User: The target is a DUF3791 domain-containing protein from Lactobacillus: MFELYKNGELITTIESPEEFILKQCLYEGLDKFIKIYSFPKAEDFIEYVFDNSWCLEEACMDLIESVYEVKEC

The starting design is an 83-residue minibinder: QPPLPATRAAREREIRFVQRRMENDQRKIQAARQAGGAQAALKIARLKRYFLSMLARLADLREANGIHDRSELDRLYREVILQ

A model of the two together, with the target as the first chain:
């Protein structure tokens, strides 16, 4: 269980980094999602996921930590 | 875990990628130790779990490429996991 903060404010609580990233991509849409995480193109995000398929939990947590402050609870 | 890459060249590429992630995790563990506190302890435990998964993957990749010497893997386990 992880609490996600932005600018000191609790935004949400998540159980799975992978599920959060997938849901956020679906909810925001791919074009907005890649801007949130500073990917130049959609292909770069797809490549990131493919290249990290063996460590997807950590790879998704890295993305989350690039945007949010994370506290484990 | 995904299956190992089918070719030696693909396995060698993955070895380099795994090693780079292991180095990143060591740096994160060191930074968390400097920060201290309960959140740091939780993060270190999680990072050690990730590192163990990477050691297992690295061992499998090296075995598939005919590298059976485990001395480097054993050293990393002692330095990162047991510390």

Where do they meet?

Model: Two binder helices and a loop surround target Trp54 and cover an acidic patch formed by target Glu57, Glu58, Glu65, Glu72 and Asp62, which pair with binder arginines and lysines. All structures and outcomes here are predicted, not measured.

User: What do the binder substitutions Phe17His, Gln39Asn and Lys43Glu do?

Model: This trial ranks far worse than the start, and no reliable pose emerges. Binder Phe17 originally touches target Trp54, Gln39 hydrogen-bonds to the backbone of target Glu72, and Lys43 pairs with target Glu65. Reversing that lysine's charge probably causes repulsion, though its effect is not isolated.

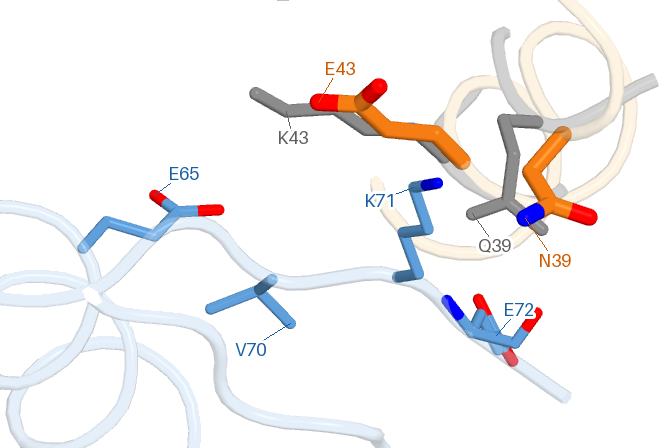
Gln39Asn and Lys43Glu overlaid on the earlier pose near target Glu65, Lys71 and Glu72, with old side chains gray, new ones orange and target residues blue. Throughout, dashed lines are the polar contacts of just the one model drawn; the text goes by what most predictions agree on, which may be fewer bonds.

User: What about Val18Leu and Arg21Ser?

Model: They are expected to hurt badly, leaving the binder's placement uncertain. Binder Val18 rests against target Trp54, while Arg21 hydrogen-bonds to target Asn52 and forms salt bridges with target Glu58 and Asp62. Serine likely lacks the reach and charge to replace it.

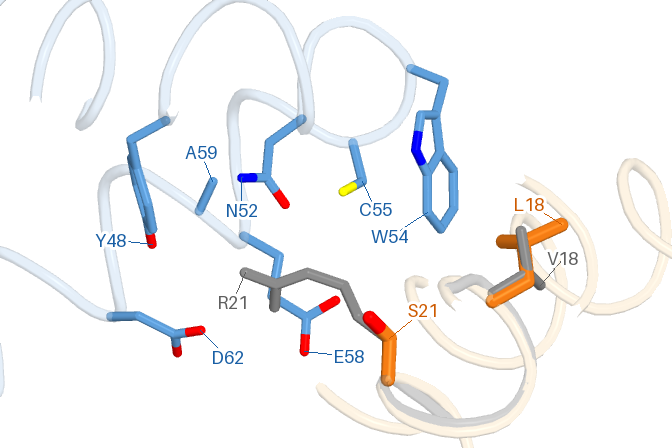
Arg21Ser and Val18Leu overlaid on the earlier pose near target Asn52, Trp54, Glu58 and Asp62.

User: And Gln19Arg, Ala40Gly and Met54Ile?

Model: This trial ranks far better and becomes the running best. Only binder position 54 touches the target steadily, meeting its Trp54 before and after. Branched, less flexible isoleucine may fit that ring better, but the contacts do not establish which substitution helps.

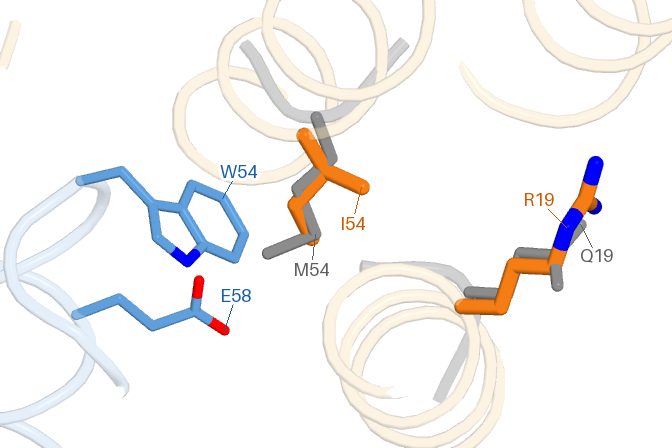
Met54Ile and Gln19Arg, with target Trp54 and Glu58.

User: How do Pro2Ala, Phe17Ala and Arg62Tyr fare?

Model: They rank far worse than the running best. Binder position 2 keeps target Trp54 but loses Ser53, position 17 loses target Asp51 and Asn52, and position 62 has no lasting contact either way. Binder Arg46 and Tyr50 also lose polar bonds, so the cost may be spread across the interface.

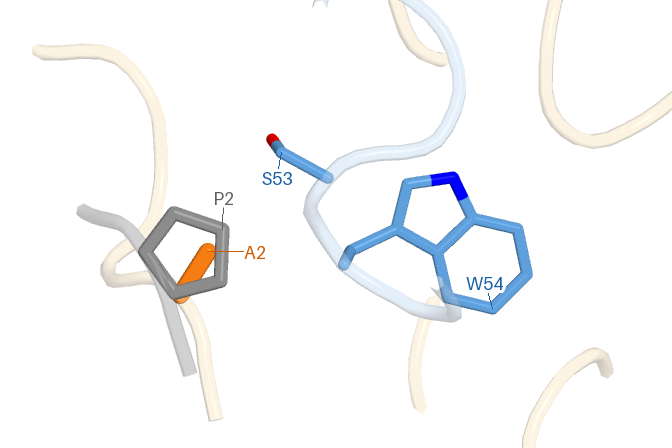
Pro2Ala beside target Ser53 and Trp54.

User: What if Pro2Ala comes with Leu52Gln?

Model: The pair is expected to help, and both carry forward. Like proline, binder Ala2 lies against target Ser53 and Trp54, while position 52 has no steady contact before or after. The contacts leave the gain unexplained.

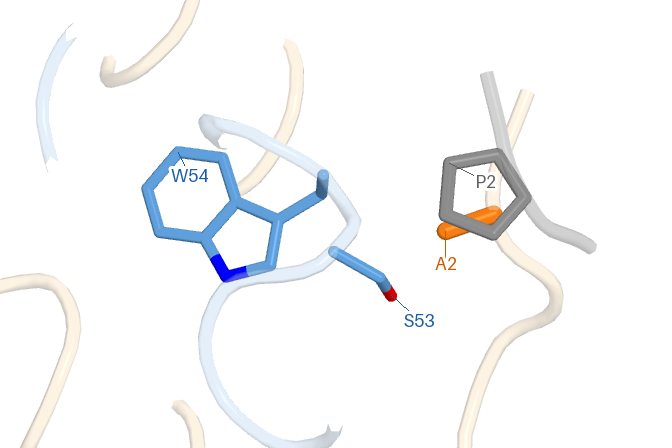
Pro2Ala with target Ser53 and Trp54.

User: What happens with Arg21Lys, Asp25Tyr and Ile54Leu?

Model: They are predicted to diminish binding sharply. Binder Lys21 keeps the hydrogen bond to target Asn52 but loses arginine's salt bridges and packing, suggesting that charge alone is insufficient. Binder Tyr25 gains a hydrogen bond to target Asp62 and Leu54 still meets target Trp54, apparently without compensating.

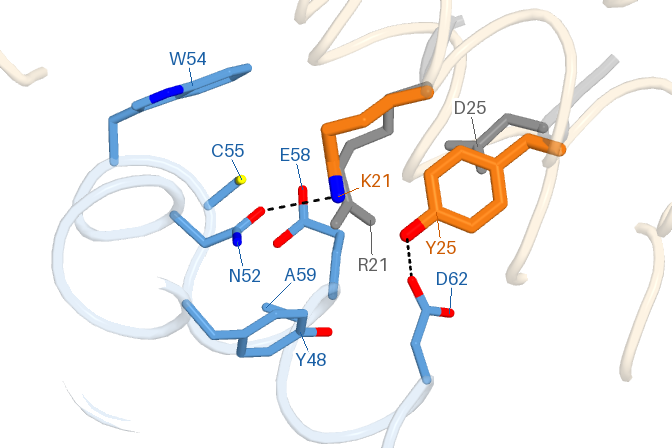
Arg21Lys and Asp25Tyr near target Asn52, Trp54, Glu58 and Asp62.

User: And Glu14Tyr, Leu42His, Arg46Met and Arg49Ser?

Model: The variant ranks far worse, with no dependable pose. In the running best, Glu14 grazes target Trp54, Leu42 touches target Glu72, Arg46 pairs with target Glu65 and Glu72, and Arg49 with target Glu57. Removing both positive charges plausibly spoils the match to this acidic surface.

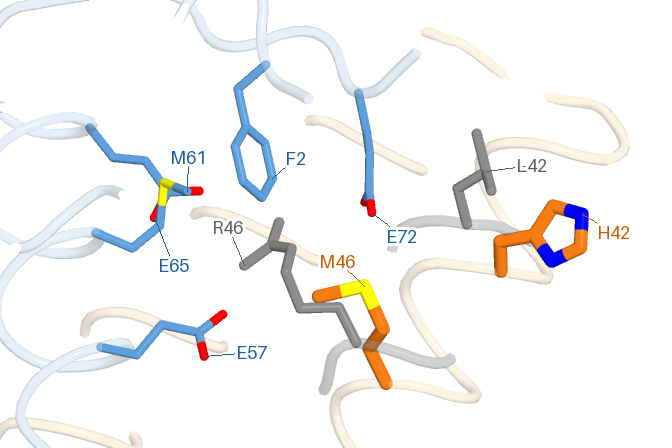
Arg46Met and Leu42His overlaid on the earlier pose near target Phe2, Glu65 and Glu72.

User: What about Ala2Phe, Phe17Ala, Gln30Arg and Ile44Val?

Model: Together they are predicted to boost binding, giving a new running best. Binder Phe2 keeps alanine's contacts with target Ser53 and Trp54, perhaps offering more surface. Binder position 17 gives up touching target Asn52, so its ring appears dispensable here. Positions 30 and 44 make no steady contact, and no single substitution can be credited.

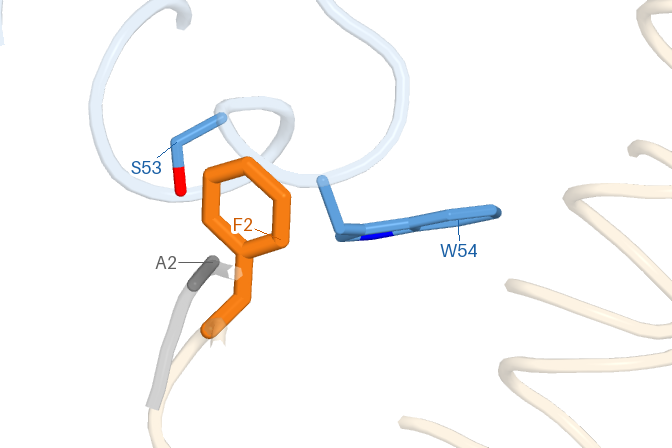
Ala2Phe beside target Ser53 and Trp54.

User: How do Glu14Val, Val18Trp, Arg46Asn and Tyr50Arg do?

Model: They are expected to hurt greatly, and the binder cannot be placed reliably. Tryptophan may crowd target Trp54 where binder Val18 fits. The trial also removes binder Arg46, which pairs with target Glu72, and Tyr50, which hydrogen-bonds to target Glu57.

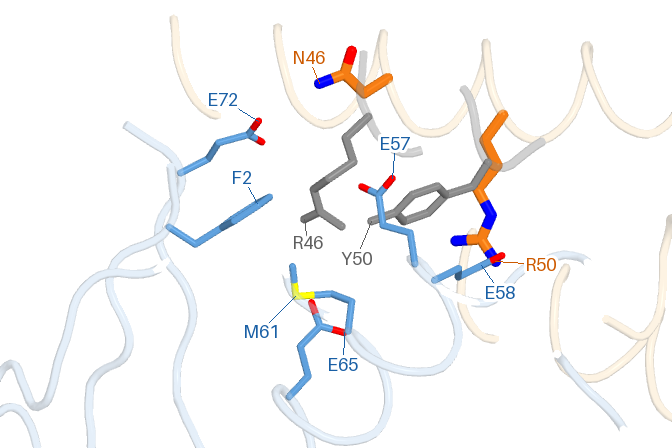
Tyr50Arg and Arg46Asn overlaid on the earlier pose near target Phe2, Glu57, Glu58 and Glu72.

User: And Phe2Tyr, Arg49Lys, Tyr50Arg and Ile54Thr?

Model: This combination ranks far worse. Binder Tyr2 and Thr54 still touch target Trp54, but positions 49 and 50 both release target Glu57. Binder Arg50 pairs with target Asp62 instead, while Arg21 loses its salt bridge to target Glu58. Where a positive charge sits seems to matter more than adding one.

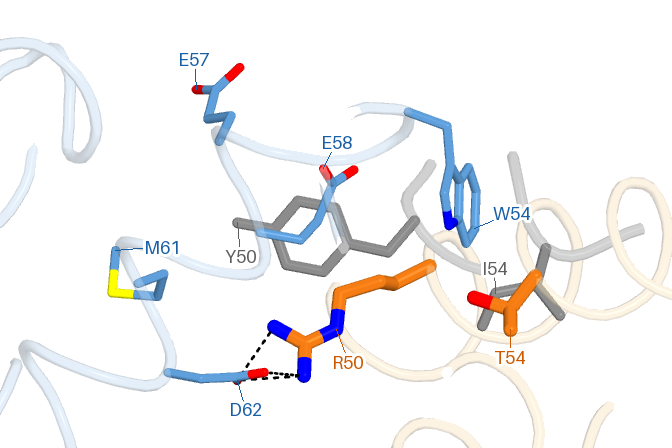
Tyr50Arg and Ile54Thr near target Trp54, Glu57, Glu58 and Asp62.

User: What do Asp25Glu and Arg57Lys do?

Model: Predicted binding diminishes steeply, with no trustworthy pose, although both charges are preserved. Binder Asp25 already sits near target Glu58, so a longer acid might increase repulsion. Lysine also lacks the flat guanidinium group that may suit binder Arg57 to packing against target Trp54.

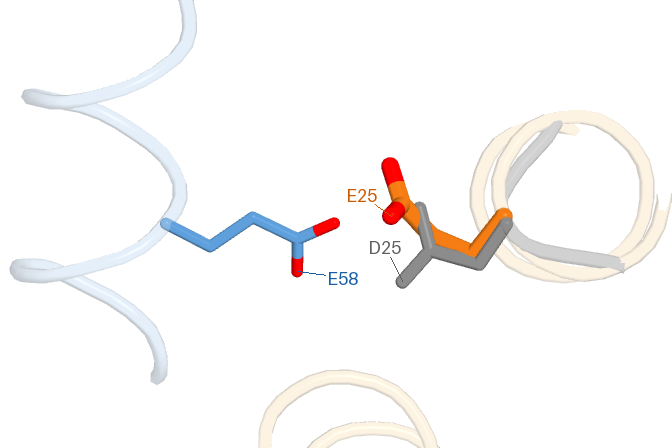
Asp25Glu overlaid on the earlier pose beside target Glu58.

User: What about Glu14Phe, Lys28Ala and Lys43Asn?

Model: They rank far worse and leave the pose unresolved. Binder Glu14 and Lys43 only brush the target in the running best, whereas Lys28 pairs with target Asp62. Losing that salt bridge is one plausible cause.

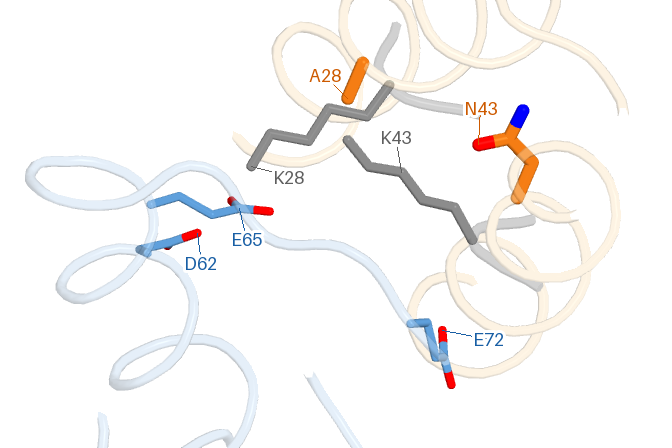
Lys28Ala and Lys43Asn overlaid on the earlier pose near target Asp62, Glu65 and Glu72.

User: And Phe2Val, Arg21Ile, Lys43Leu and Tyr50His?

Model: These are expected to hurt severely, and no convincing complex emerges. Isoleucine cannot reproduce binder Arg21's polar bonds to target Asn52, Glu58 and Asp62, and histidine may not reach target Glu57 as Tyr50 does. The effects cannot be separated.

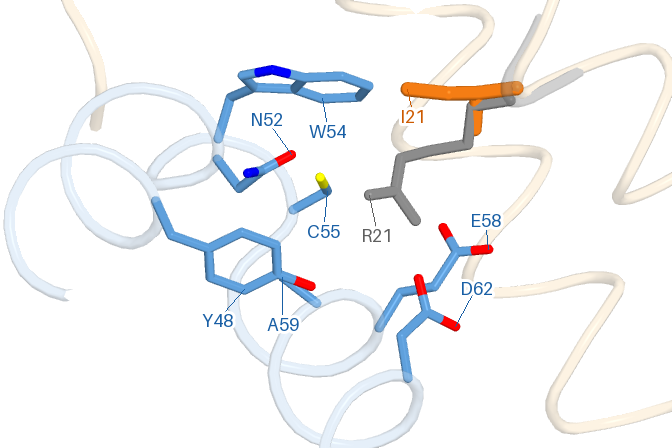
Arg21Ile overlaid on the earlier pose near target Asn52, Trp54, Glu58 and Asp62.

User: How about Phe2Leu, Gln39Tyr and Lys43His?

Model: The trial ranks far worse, without a clear pose. Leucine removes the binder's aromatic ring beside target Ser53 and Trp54. Bulky tyrosine may also disrupt the hydrogen bond from binder Gln39 to the backbone of target Glu72.

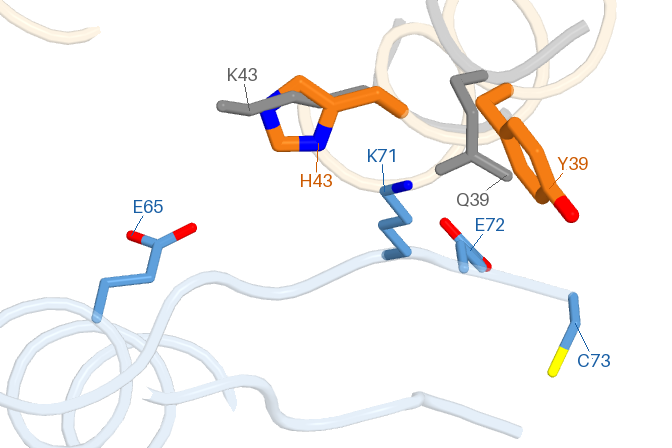
Gln39Tyr and Lys43His overlaid on the earlier pose near target Glu65, Lys71 and Glu72.

User: What comes of Phe2Met and Ile54Leu?

Model: They are predicted to diminish binding greatly. Both positions still touch target Trp54, yet binder Arg21 loses its salt bridges to target Glu58 and Asp62, while binder Lys43 and Arg46 gain others. Side-chain shape around the tryptophan may therefore influence the neighboring charge pairs.

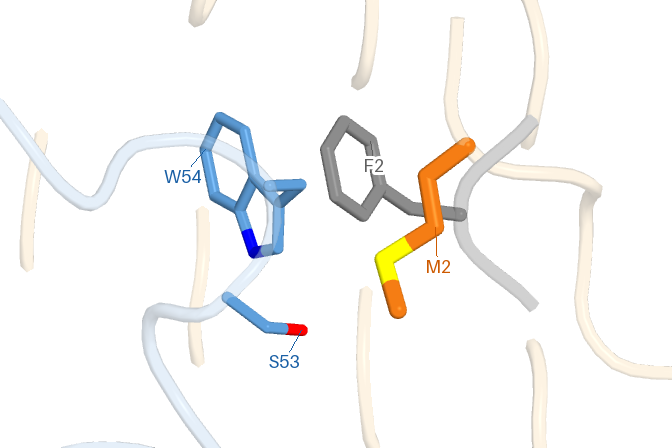
Phe2Met beside target Ser53 and Trp54.

User: And Arg21Ala, Asp25Asn and Tyr50Phe?

Model: They rank far worse, and the binder shifts. Its Ala21 and Asn25 make no steady contact, while Phe50, lacking a hydroxyl, loses the hydrogen bond to target Glu57 and settles against target Trp54, Cys55 and Glu58. Binder Arg49 loses its salt bridge too. These losses likely outweigh any relief from neutralizing Asp25.

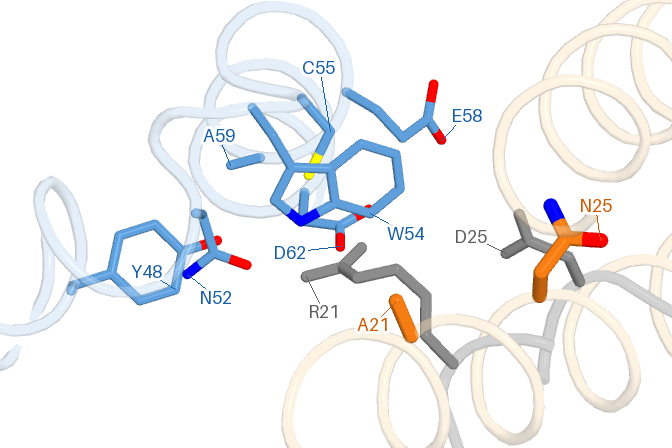
Arg21Ala and Asp25Asn with target Asn52, Trp54, Glu58 and Asp62.

User: What about Asp25Asn with Arg46Tyr?

Model: The pair is expected to hurt substantially. Binder Asn25 removes a like charge beside target Glu58. Binder Tyr46 still touches target Phe2 and hydrogen-bonds to target Glu65, but forfeits the salt bridge to target Glu72. Binder Tyr50 also loses its hydrogen bond. The missing arginine may be responsible, though neither substitution is tested alone.

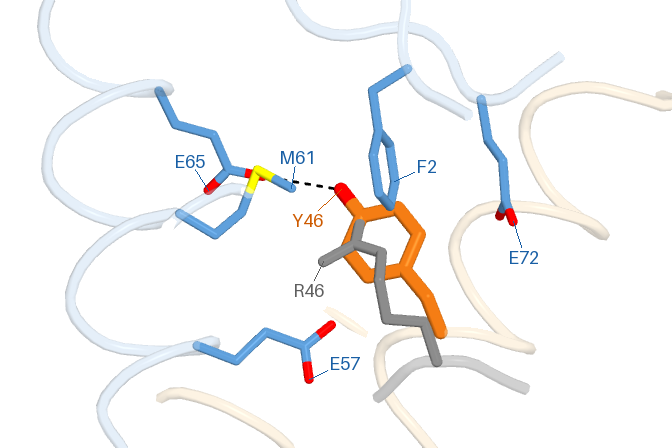
Arg46Tyr near target Phe2, Glu65 and Glu72.

User: Which design is best overall?

Model: It carries Pro2Phe, Phe17Ala, Gln19Arg, Gln30Arg, Ala40Gly, Ile44Val, Leu52Gln and Met54Ile, and ranks far better than the start, with a confidently predicted interface: QFPLPATRAAREREIRAVRRRMENDQRKIRAARQAGGAQGALKVARLKRYFQSILARLADLREANGIHDRSELDRLYREVILQ

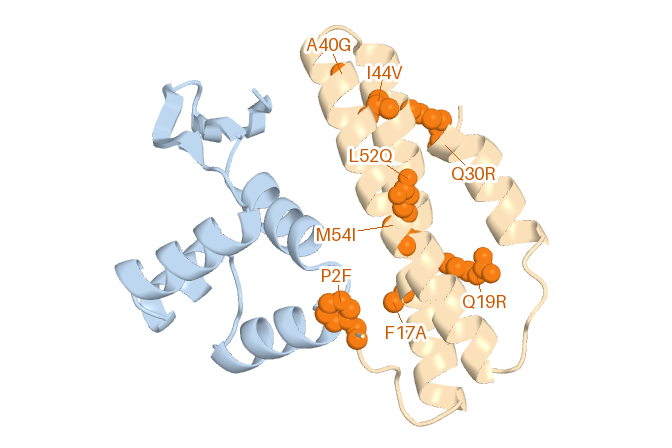
The final complex, with the target pale blue, the binder pale orange and side chains that differ from the start as orange spheres.

User: What does this target want from a binder?

Model: The predictions favor enclosing target Trp54 with an aromatic ring at binder position 2, branched hydrophobic Val18 and Ile54, and Arg57. They also favor well-placed positive charges: binder Arg21 against target Glu58 and Asp62, Lys28 against target Asp62, Arg46 against target Glu72, and Arg49 against target Glu57. Binder Tyr50 and Gln39 add hydrogen bonds.

They disfavor removing those charges or hydrogen bonds, and even conservative swaps, such as lysine for an interface arginine or leucine for binder Ile54, appear only in variants that rank far worse. Because every trial combines substitutions, each preference remains an inference.